Q: A loop tryptophan stands out in the site on this target, a 2'-5' RNA ligase family protein from Flavihumibacter.

The target sequence is: MHPNQQADDWYDQSMETGISLLETGNYAVDPHLLSQYDNRYGISLLIRPAPAINLNIQDFLDALKKIDPNQYYYPSSDIHVTVLTIISCLPGFQLNQIQADDYINLVANSLYDCSPFQLEFKGVTLSSGAVLVRGHPVDDQLNHIRENIRTAFKASRLLHSIDERYTIITAHSSVVRYQYPIENIPAWIYKIREFQNYDFGMQTVDTLELVFNDWFMRKDKVRILKEIQLHEEGKTEPFTR

The starting minibinder, 67 residues long, is: MKAELEVEDGDFRAIKYEKDGETYVAVMAYNDDGDDDDFLIGQEKADPKNKDELLEIAQKFFDETFK

Structure prediction before any mutation:
């Protein structure tokens, strides 16, 4: 059993609602998804899926491409799980508007007591405009990481947008976004249901990326500010740099 | 088949739509802290007659989900 039943309930509800929206033509498409005028940037903390998991995800995307090749399929370089968005992507936000070292130090110091954890990638779900891979932490470490960072930023004077209204509890990854109407909805839904419980693999998460990112986390636009190591059992030294 | 009504609040969006002759409301939480799309937090049979009634249903869904 996964330790976060609320997230599992959300995945299931989102799947069934997403199917209903697809069936009725009420799903969202963004024909301007790749617009050169998209200048939204922010600060986020990410998990990168391991290479073996990315390969399994790409096999799933290849199956979807056979049904509808014209949607937006994330390349492996851009696939991620968001731990938290620290500064929501805003039009025109530039890295020089903040002191990146302050963010690096606050995040690293918040995580000194956080351990590596297992993240299972299994099954898929839907948003109104995307296909998502479900992530399932096997313990409470991701929640602990999130709470440490939330507490630290909310007590700081640094610019952030963490949890302004609602609190993220899932560990999902967007892998497809709809940019055109889907040509064969029944075939699309059928393929999605085939992967509803598909095992993409298990990963030990021991590294998080603090990034300056565009909305879609594109490799050529993302700047890694710091790779932060999670310490194994018995960690005793806070980050001091 | 397009939505009959739609509302937004800074934290969520909701639509009223028709499926198989019945009227439904779907509620989506915005992920302002993420880079991703909204979360579909629920749907139910309902027939709100205007945007204020739709907003009331959506606010109840959001509050029950994220309380």
């Amino acid at each position: 059993m996964h330790p976060n039943q609320q997230a599992d309930d959300w995945y299931d509800q989102s799947m069934e609602t997403g199917i209903s929206l697809l069936e009725t033509g009420n799903y969202a498409v963004d024909p301007h998804l790749l617009s050169q005028y998209d200048n939204r940037y922010g600060i986020s903390l990410l998990i990168r899926p391991a290479p073996a998991i990315n390969l399994n995800i790409q096999d799933f995307l290849d199956a979807l491409k056979k049904i509808d090749p014209n949607q937006y399929y994330y390349p492996s370089s851009d696939i991620h799980v968001t731990v938290l968005t620290i500064i929501s992507c805003l039009p025109g936000f530039q890295l020089n508007q903040i002191q990146a070292d302050d963010y690096i130090n606050l995040v690293a110091n918040s995580l000194y007591d956080c351990s590596p954890f297992q993240l299972e990638f299994k099954g898929v779900t839907l948003s109104s405009g995307a296909v998502l891979v479900r992530g399932h932490p096997v313990d409470d470490q991701l929640n602990h990481i999130r709470e440490n960072i939330r507490t630290a930023f909310k007590a700081s004077r640094l610019l952030h947008s963490i949890d302004e209204r609602y609190t993220i509890i899932t560990a999902h990854s967007s892998v497809v976004r709809y940019q055109y109407p889907i040509e064969n909805i029944p075939a699309w839904i059928y393929k999605i249901r085939e992967f509803q419980n598909y095992d993409f693999g298990m990963q030990t998460v021991d590294t998080l990326e603090l990034v300056f990112n565009d909305w879609f986390m594109r490799k050529d636009k993302v700047r890694i500010l710091k790779e932060i190591q999670l310490h194994e059992e018995g960690k005793t030294e806070p980050f001091t740099r | 088949m397009k939505a009959e009504l739609e509302v937004e609040d800074g934290d969520f969006r909701a639509i009223k739509y028709e499926k198989d002759g019945e009227t439904y409301v779907a509620v989506m939480a915005y992920n302002d802290d993420g880079d991703d799309d909204d979360f579909l937090i629920g749907q139910e049979k309902a027939d709100p007659k205007n945007k204020d009634e739709l907003l009331e249903i959506a606010q109840k869904f959001f509050d029950e989900t994220f309380k």

How are replacements judged?

A: All structures and binding outcomes here are computed, not measured. Each step replaces binder residues in the parent, the best design so far, and is compared with it.

Q: Binder Tyr17, on strand 2, hydrogen-bonds to target Ser20 and rests against Leu21, Thr24 and Asn26. How would glutamate in its place change engagement?

A: It greatly weakens predicted engagement, leaving no reliable pose. A charge probably suits this partly nonpolar patch poorly.

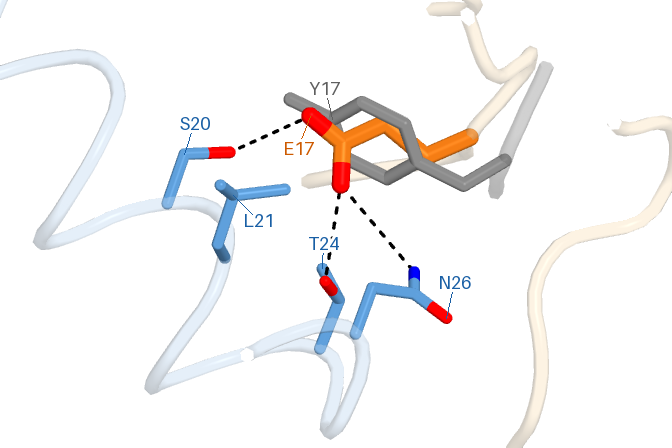
Glutamate in place of Tyr17, with the old side chain gray, the new orange, and target Ser20, Leu21, Thr24 and Asn26 blue. In every panel, a dashed line is a polar contact in that particular model; the text goes by what most predictions agree on, which may be fewer bonds.

Q: What would you expect from tyrosine in place of both Ile15 and Phe39, with valine in place of Leu40? Ile15 meets target Asn26; on strand 4, Phe39 meets Trp10 and Tyr166, and Leu40 meets Thr17, Leu21 and Ser127.

A: Expect much weaker binding, likely. No convincing complex emerges, and the blame cannot be divided.

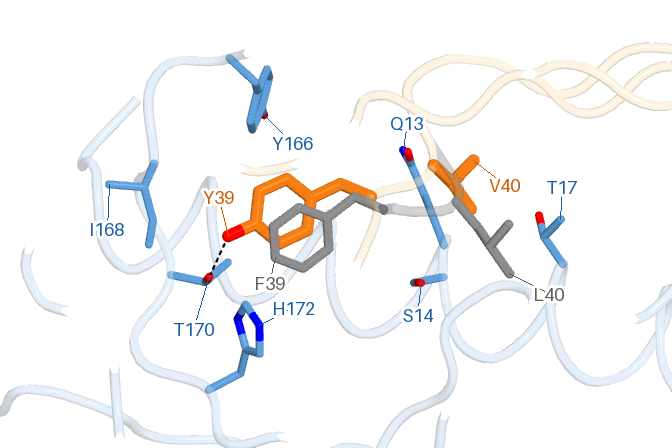
Valine in place of Leu40 and tyrosine in place of Phe39, near target Ser14, Thr17 and Tyr166.

Q: What's the effect of glutamine in place of Arg13, threonine in place of Ile15 and isoleucine in place of Tyr30? The originals respectively hydrogen-bond to target Ser128, contact Asn26 and graze Tyr166.

A: Negative, and strongly so in the prediction. Without a dependable pose, the cause stays open.

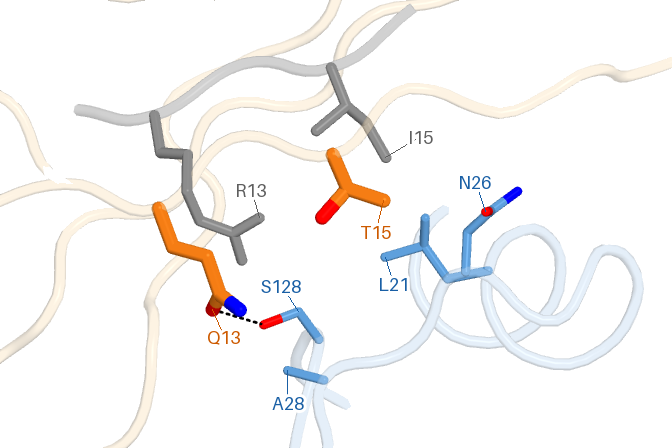
Threonine in place of Ile15 and glutamine in place of Arg13, near target Asn26 and Ser128.

Q: What consequence follows from leucine in place of both Ile15, beside target Asn26, and loop residue Asp33, whose backbone bonds to target Thr85?

A: Essentially none for predicted binding, so the parent stays. Leu15 only brushes the target, while Leu33 keeps the backbone bond and reaches target Arg146, suggesting that this aspartate's charge is dispensable.

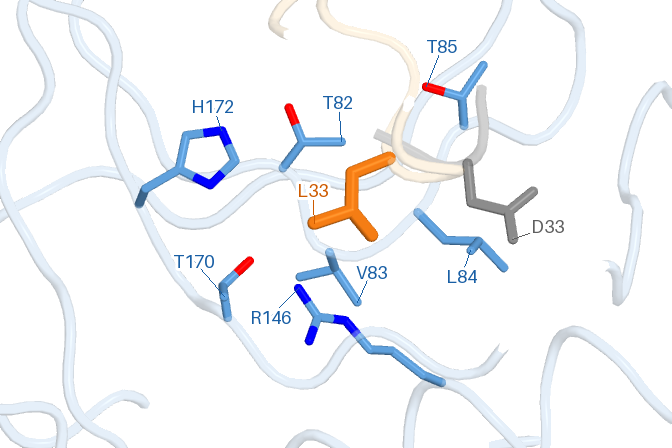
Leucine in place of Asp33, near target Thr85 and Arg146, with the old binder laid onto the new pose.

Q: Binder Gly34 also bonds to target Thr85 through its backbone. How would alanine in its place change engagement?

A: It strengthens predicted engagement and is carried forward. Ala34 trades that bond for contact with the target's loop tryptophan, Trp215, and binder Asp32 gains a salt bridge to target Arg165. The methyl probably adds nonpolar packing and may steady the loop.

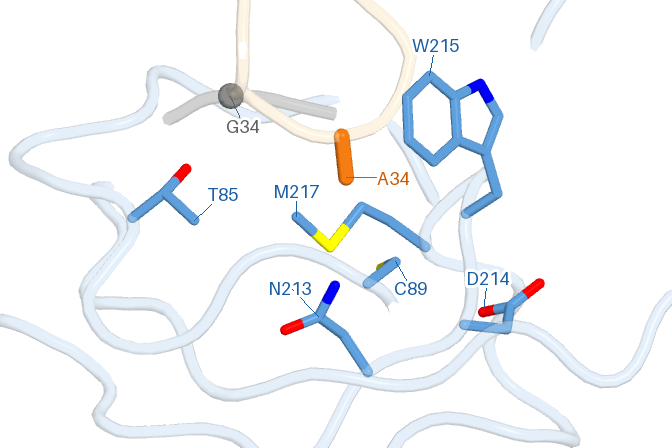
Alanine in place of Gly34, near target Thr85 and Trp215.

Q: What would you expect from phenylalanine in place of Met1, which skims target Gly25 and Asn26, and methionine in place of Ile41, whose backbone bonds to target Gln13?

A: Expect far weaker binding, likely. Phe1 finds no lasting partner, Met41 loses the bond, and binder Asp38 releases the backbone of target Ser128. Either replacement could be responsible.

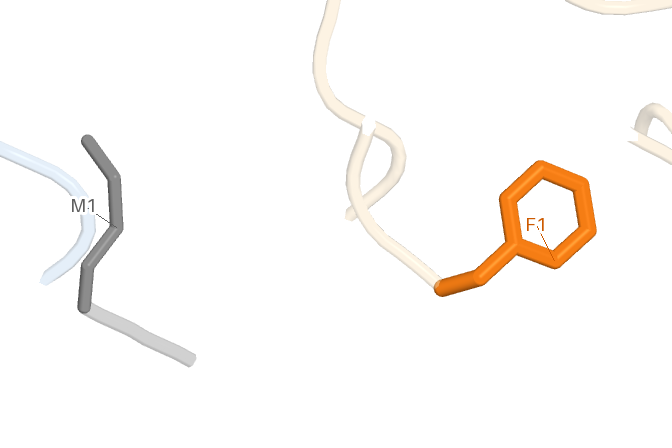
Phenylalanine in place of Met1, with the old binder laid onto the new pose and no target residue close enough to draw.

Q: Binder Asp36 hydrogen-bonds to target His172 and Ser174. What's the effect of arginine in its place?

A: Negative, as modelled. Arg36 gives up both bonds and lies against target Trp215, while binder Asp32 loses its salt bridge. A long cation probably fits this polar spot badly.

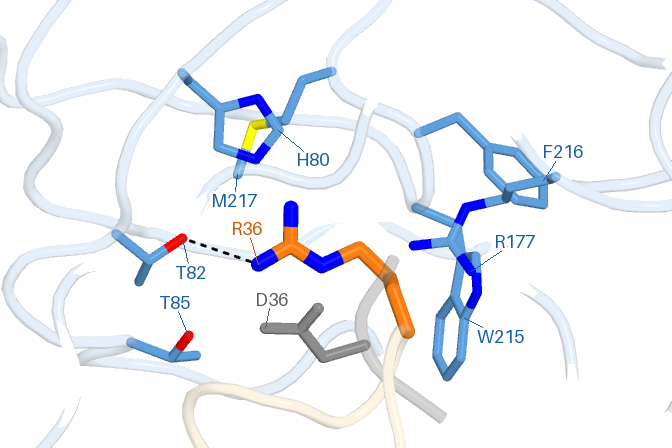
Arginine in place of Asp36, near target Arg177 and Trp215.

Q: What follows from arginine in place of Met1, leucine in place of Asp11 and proline in place of Gly42? Met1 grazes target Asn26, Asp11 salt-bridges to Arg165, and Gly42 brushes Gln13 and Thr17.

A: Predicted binding becomes much weaker, with no trustworthy pose. Removing the charge or putting proline in a strand could each contribute.

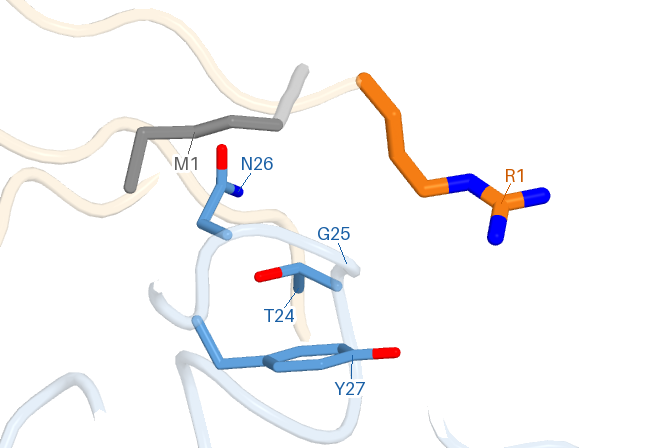
Arginine in place of Met1, near target Gly25 and Asn26, with the variant laid onto the parent's pose.

Q: How would tryptophan in place of Phe39, which leans on target Trp10, change engagement?

A: It leaves predicted engagement about unchanged and is not kept. The larger ring still meets Trp10, apparently fitting without adding anything.

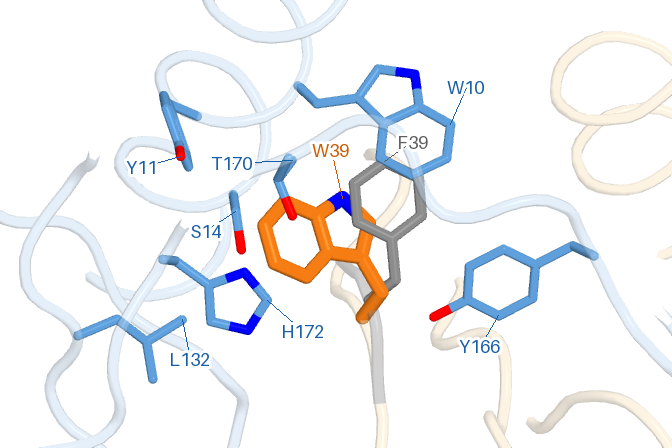
Tryptophan in place of Phe39, near target Trp10, Tyr166 and His172.

Q: What would you expect from isoleucine in place of Lys19, serine in place of Ala26 and alanine in place of Asp33? Lys19 hydrogen-bonds to target Ser20, Ala26 grazes Thr17 and Leu21, and Asp33 bonds to Thr85.

A: Expect much weaker binding, probably. The pose is uncertain, so lost hydrogen bonds are only a possible explanation.

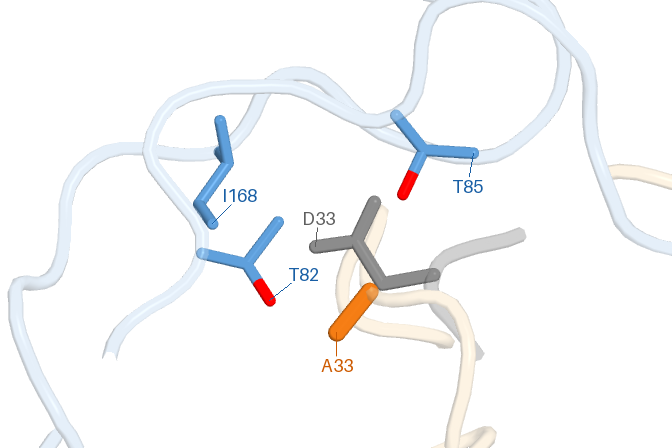
Alanine in place of Asp33, near target Thr82, Thr85 and Ile168.

Q: What's the effect of valine in place of Glu18, which skims target Thr24, and glutamate in place of Ala26, beside target Thr17 and Leu21?

A: Negative, by a large predicted margin, and no clear pose forms. Burying a charge near Leu21 may be costly, though this step doesn't isolate that.

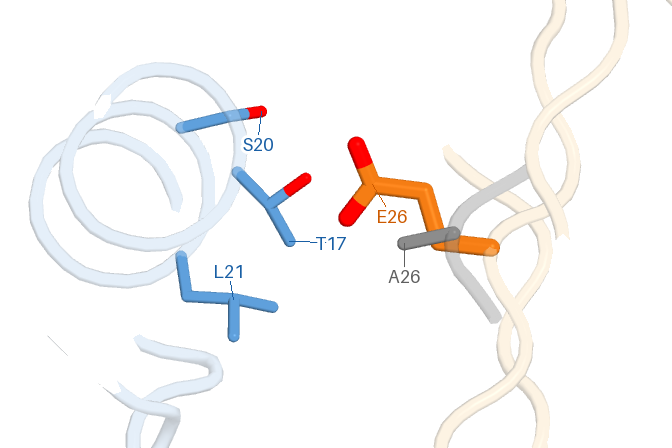
Glutamate in place of Ala26, near target Thr17, Ser20 and Leu21.

Q: What consequence comes of asparagine in place of Lys2 and phenylalanine in place of Tyr17? Lys2 lightly touches target Thr24 through Asn26, and Tyr17 covers Ser20, Leu21 and Thr24.

A: Predicted binding becomes stronger, and both join the parent. Asn2 hydrogen-bonds to the backbone of Thr24 and, through its own backbone, to Asn26. Phe17 stays against Ser20 and Thr24, suggesting the hydroxyl is unnecessary, but the credit belongs to the pair.

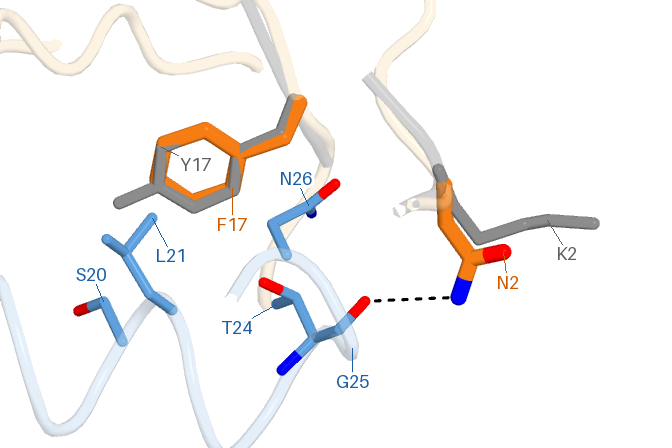
Phenylalanine in place of Tyr17 and asparagine in place of Lys2, near target Ser20, Thr24 and Asn26.

Q: How would serine in place of Asp33, with valine in place of both Asp38 and Gln43, change engagement? They hydrogen-bond to target Thr85, Ser128 and Ser20, respectively.

A: It sharply weakens predicted engagement, with no credible pose. Valine side chains cannot hydrogen-bond, which may be part of the reason.

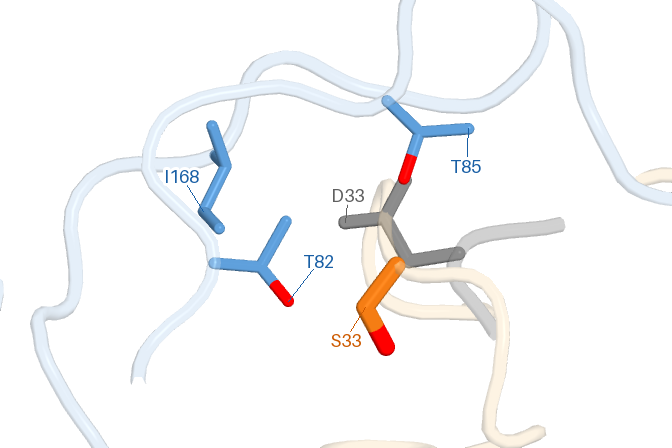
Serine in place of Asp33, near target Thr82, Thr85 and Ile168.

Q: What would you expect from serine in place of Met1, glycine in place of Asn31 and threonine in place of Asp36? Met1 rests on target Asn26, Asn31 hydrogen-bonds to Tyr166, and Asp36 to His172.

A: Expect stronger binding, probably, and all three are kept. Ser1 hydrogen-bonds to Asn26, Gly31 makes only glancing contacts, and the Thr36 backbone bonds to Tyr166. Binder Asp32 loses its salt bridge but bonds to target Ser88. Compact residues may let the loop resettle, though no replacement is isolated.

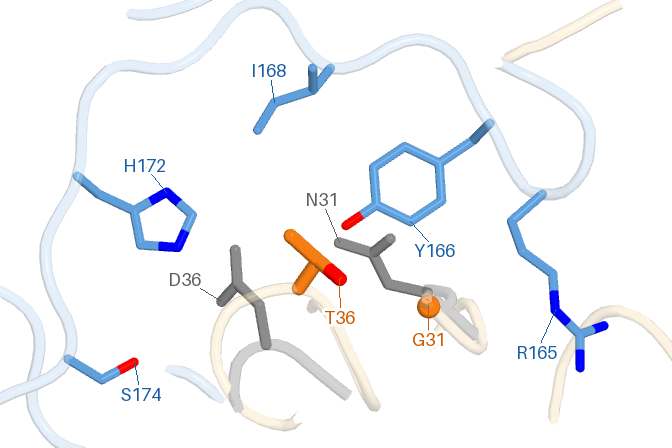
Threonine in place of Asp36 and glycine in place of Asn31, near target Arg165, Tyr166 and His172.

Q: What's the effect of leucine in place of Ala26, on strand 3, just within reach of target Thr17 and Leu21?

A: Negative, heavily so in the model. Leu26 presses against both, but binder Ala29 loses contact with target Tyr166, and binder Thr36 loses its bond there. The added bulk may shift the binder's seating.

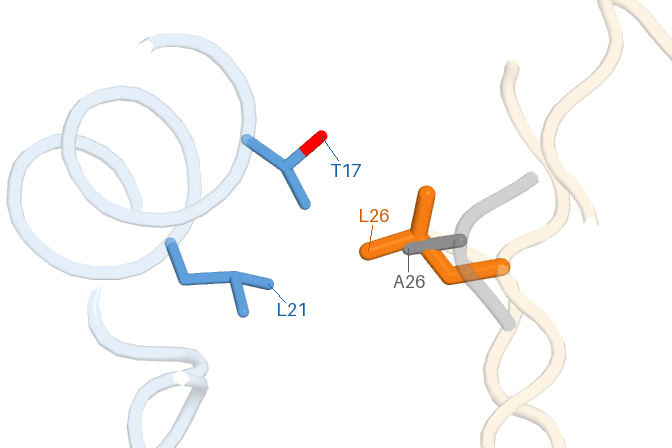
Leucine in place of Ala26, near target Thr17 and Leu21.

Q: What follows from phenylalanine in place of Met28, which grazes target Ser128, and isoleucine in place of Leu40, nestled among target Ser14, Thr17, Leu21, Ser127 and Ser128?

A: Predicted binding is about unchanged, so the parent stays. Phe28 covers Leu21 and Ser128, which Ile40 gives up, so gains and losses may cancel.

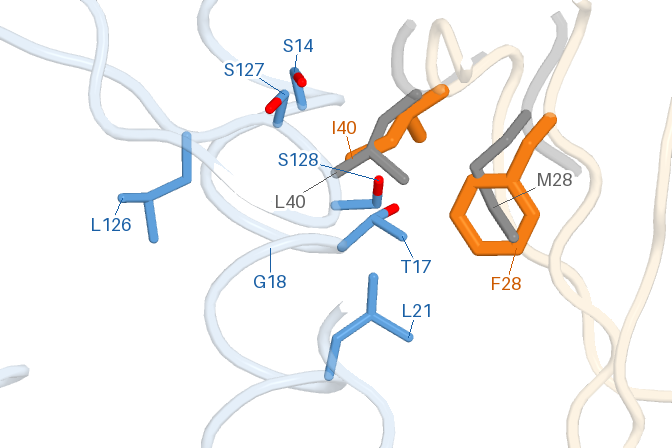
Isoleucine in place of Leu40 and phenylalanine in place of Met28, near target Thr17, Leu21, Ser127 and Ser128.

Q: Which design comes out best?

A: The one carrying Ser1, Asn2, Phe17, Gly31, Ala34 and Thr36. It is predicted to bind far better than the start, with a confidently modelled interface.

Its sequence is: SNAELEVEDGDFRAIKFEKDGETYVAVMAYGDDADTDDFLIGQEKADPKNKDELLEIAQKFFDETFK

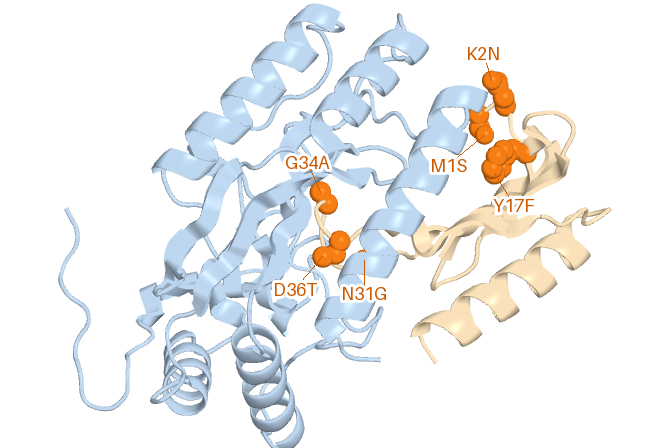
The whole final complex, target pale blue and binder pale orange, with side chains that differ from the start as orange spheres.

Q: What does this target want from a binder?

A: The predictions favor a loop of compact residues: alanine at binder position 34 against target Trp215, the only individually isolated gain, alongside Gly31 and Thr36. They favor small polar residues at positions 1 and 2 near target Asn26, and an aromatic ring at 17 against the target helix. An aromatic at 39 meets target Trp10, and an aliphatic residue at 40 meets Thr17 and Ser127. Polar groups at 19, 38 and 43 bond to target serines and seem worth keeping, although they change only in combinations.

The predictions disfavor glutamate at 17, arginine at 36 and, apparently, anything larger than alanine at 26, where extra local contact can come with losses elsewhere.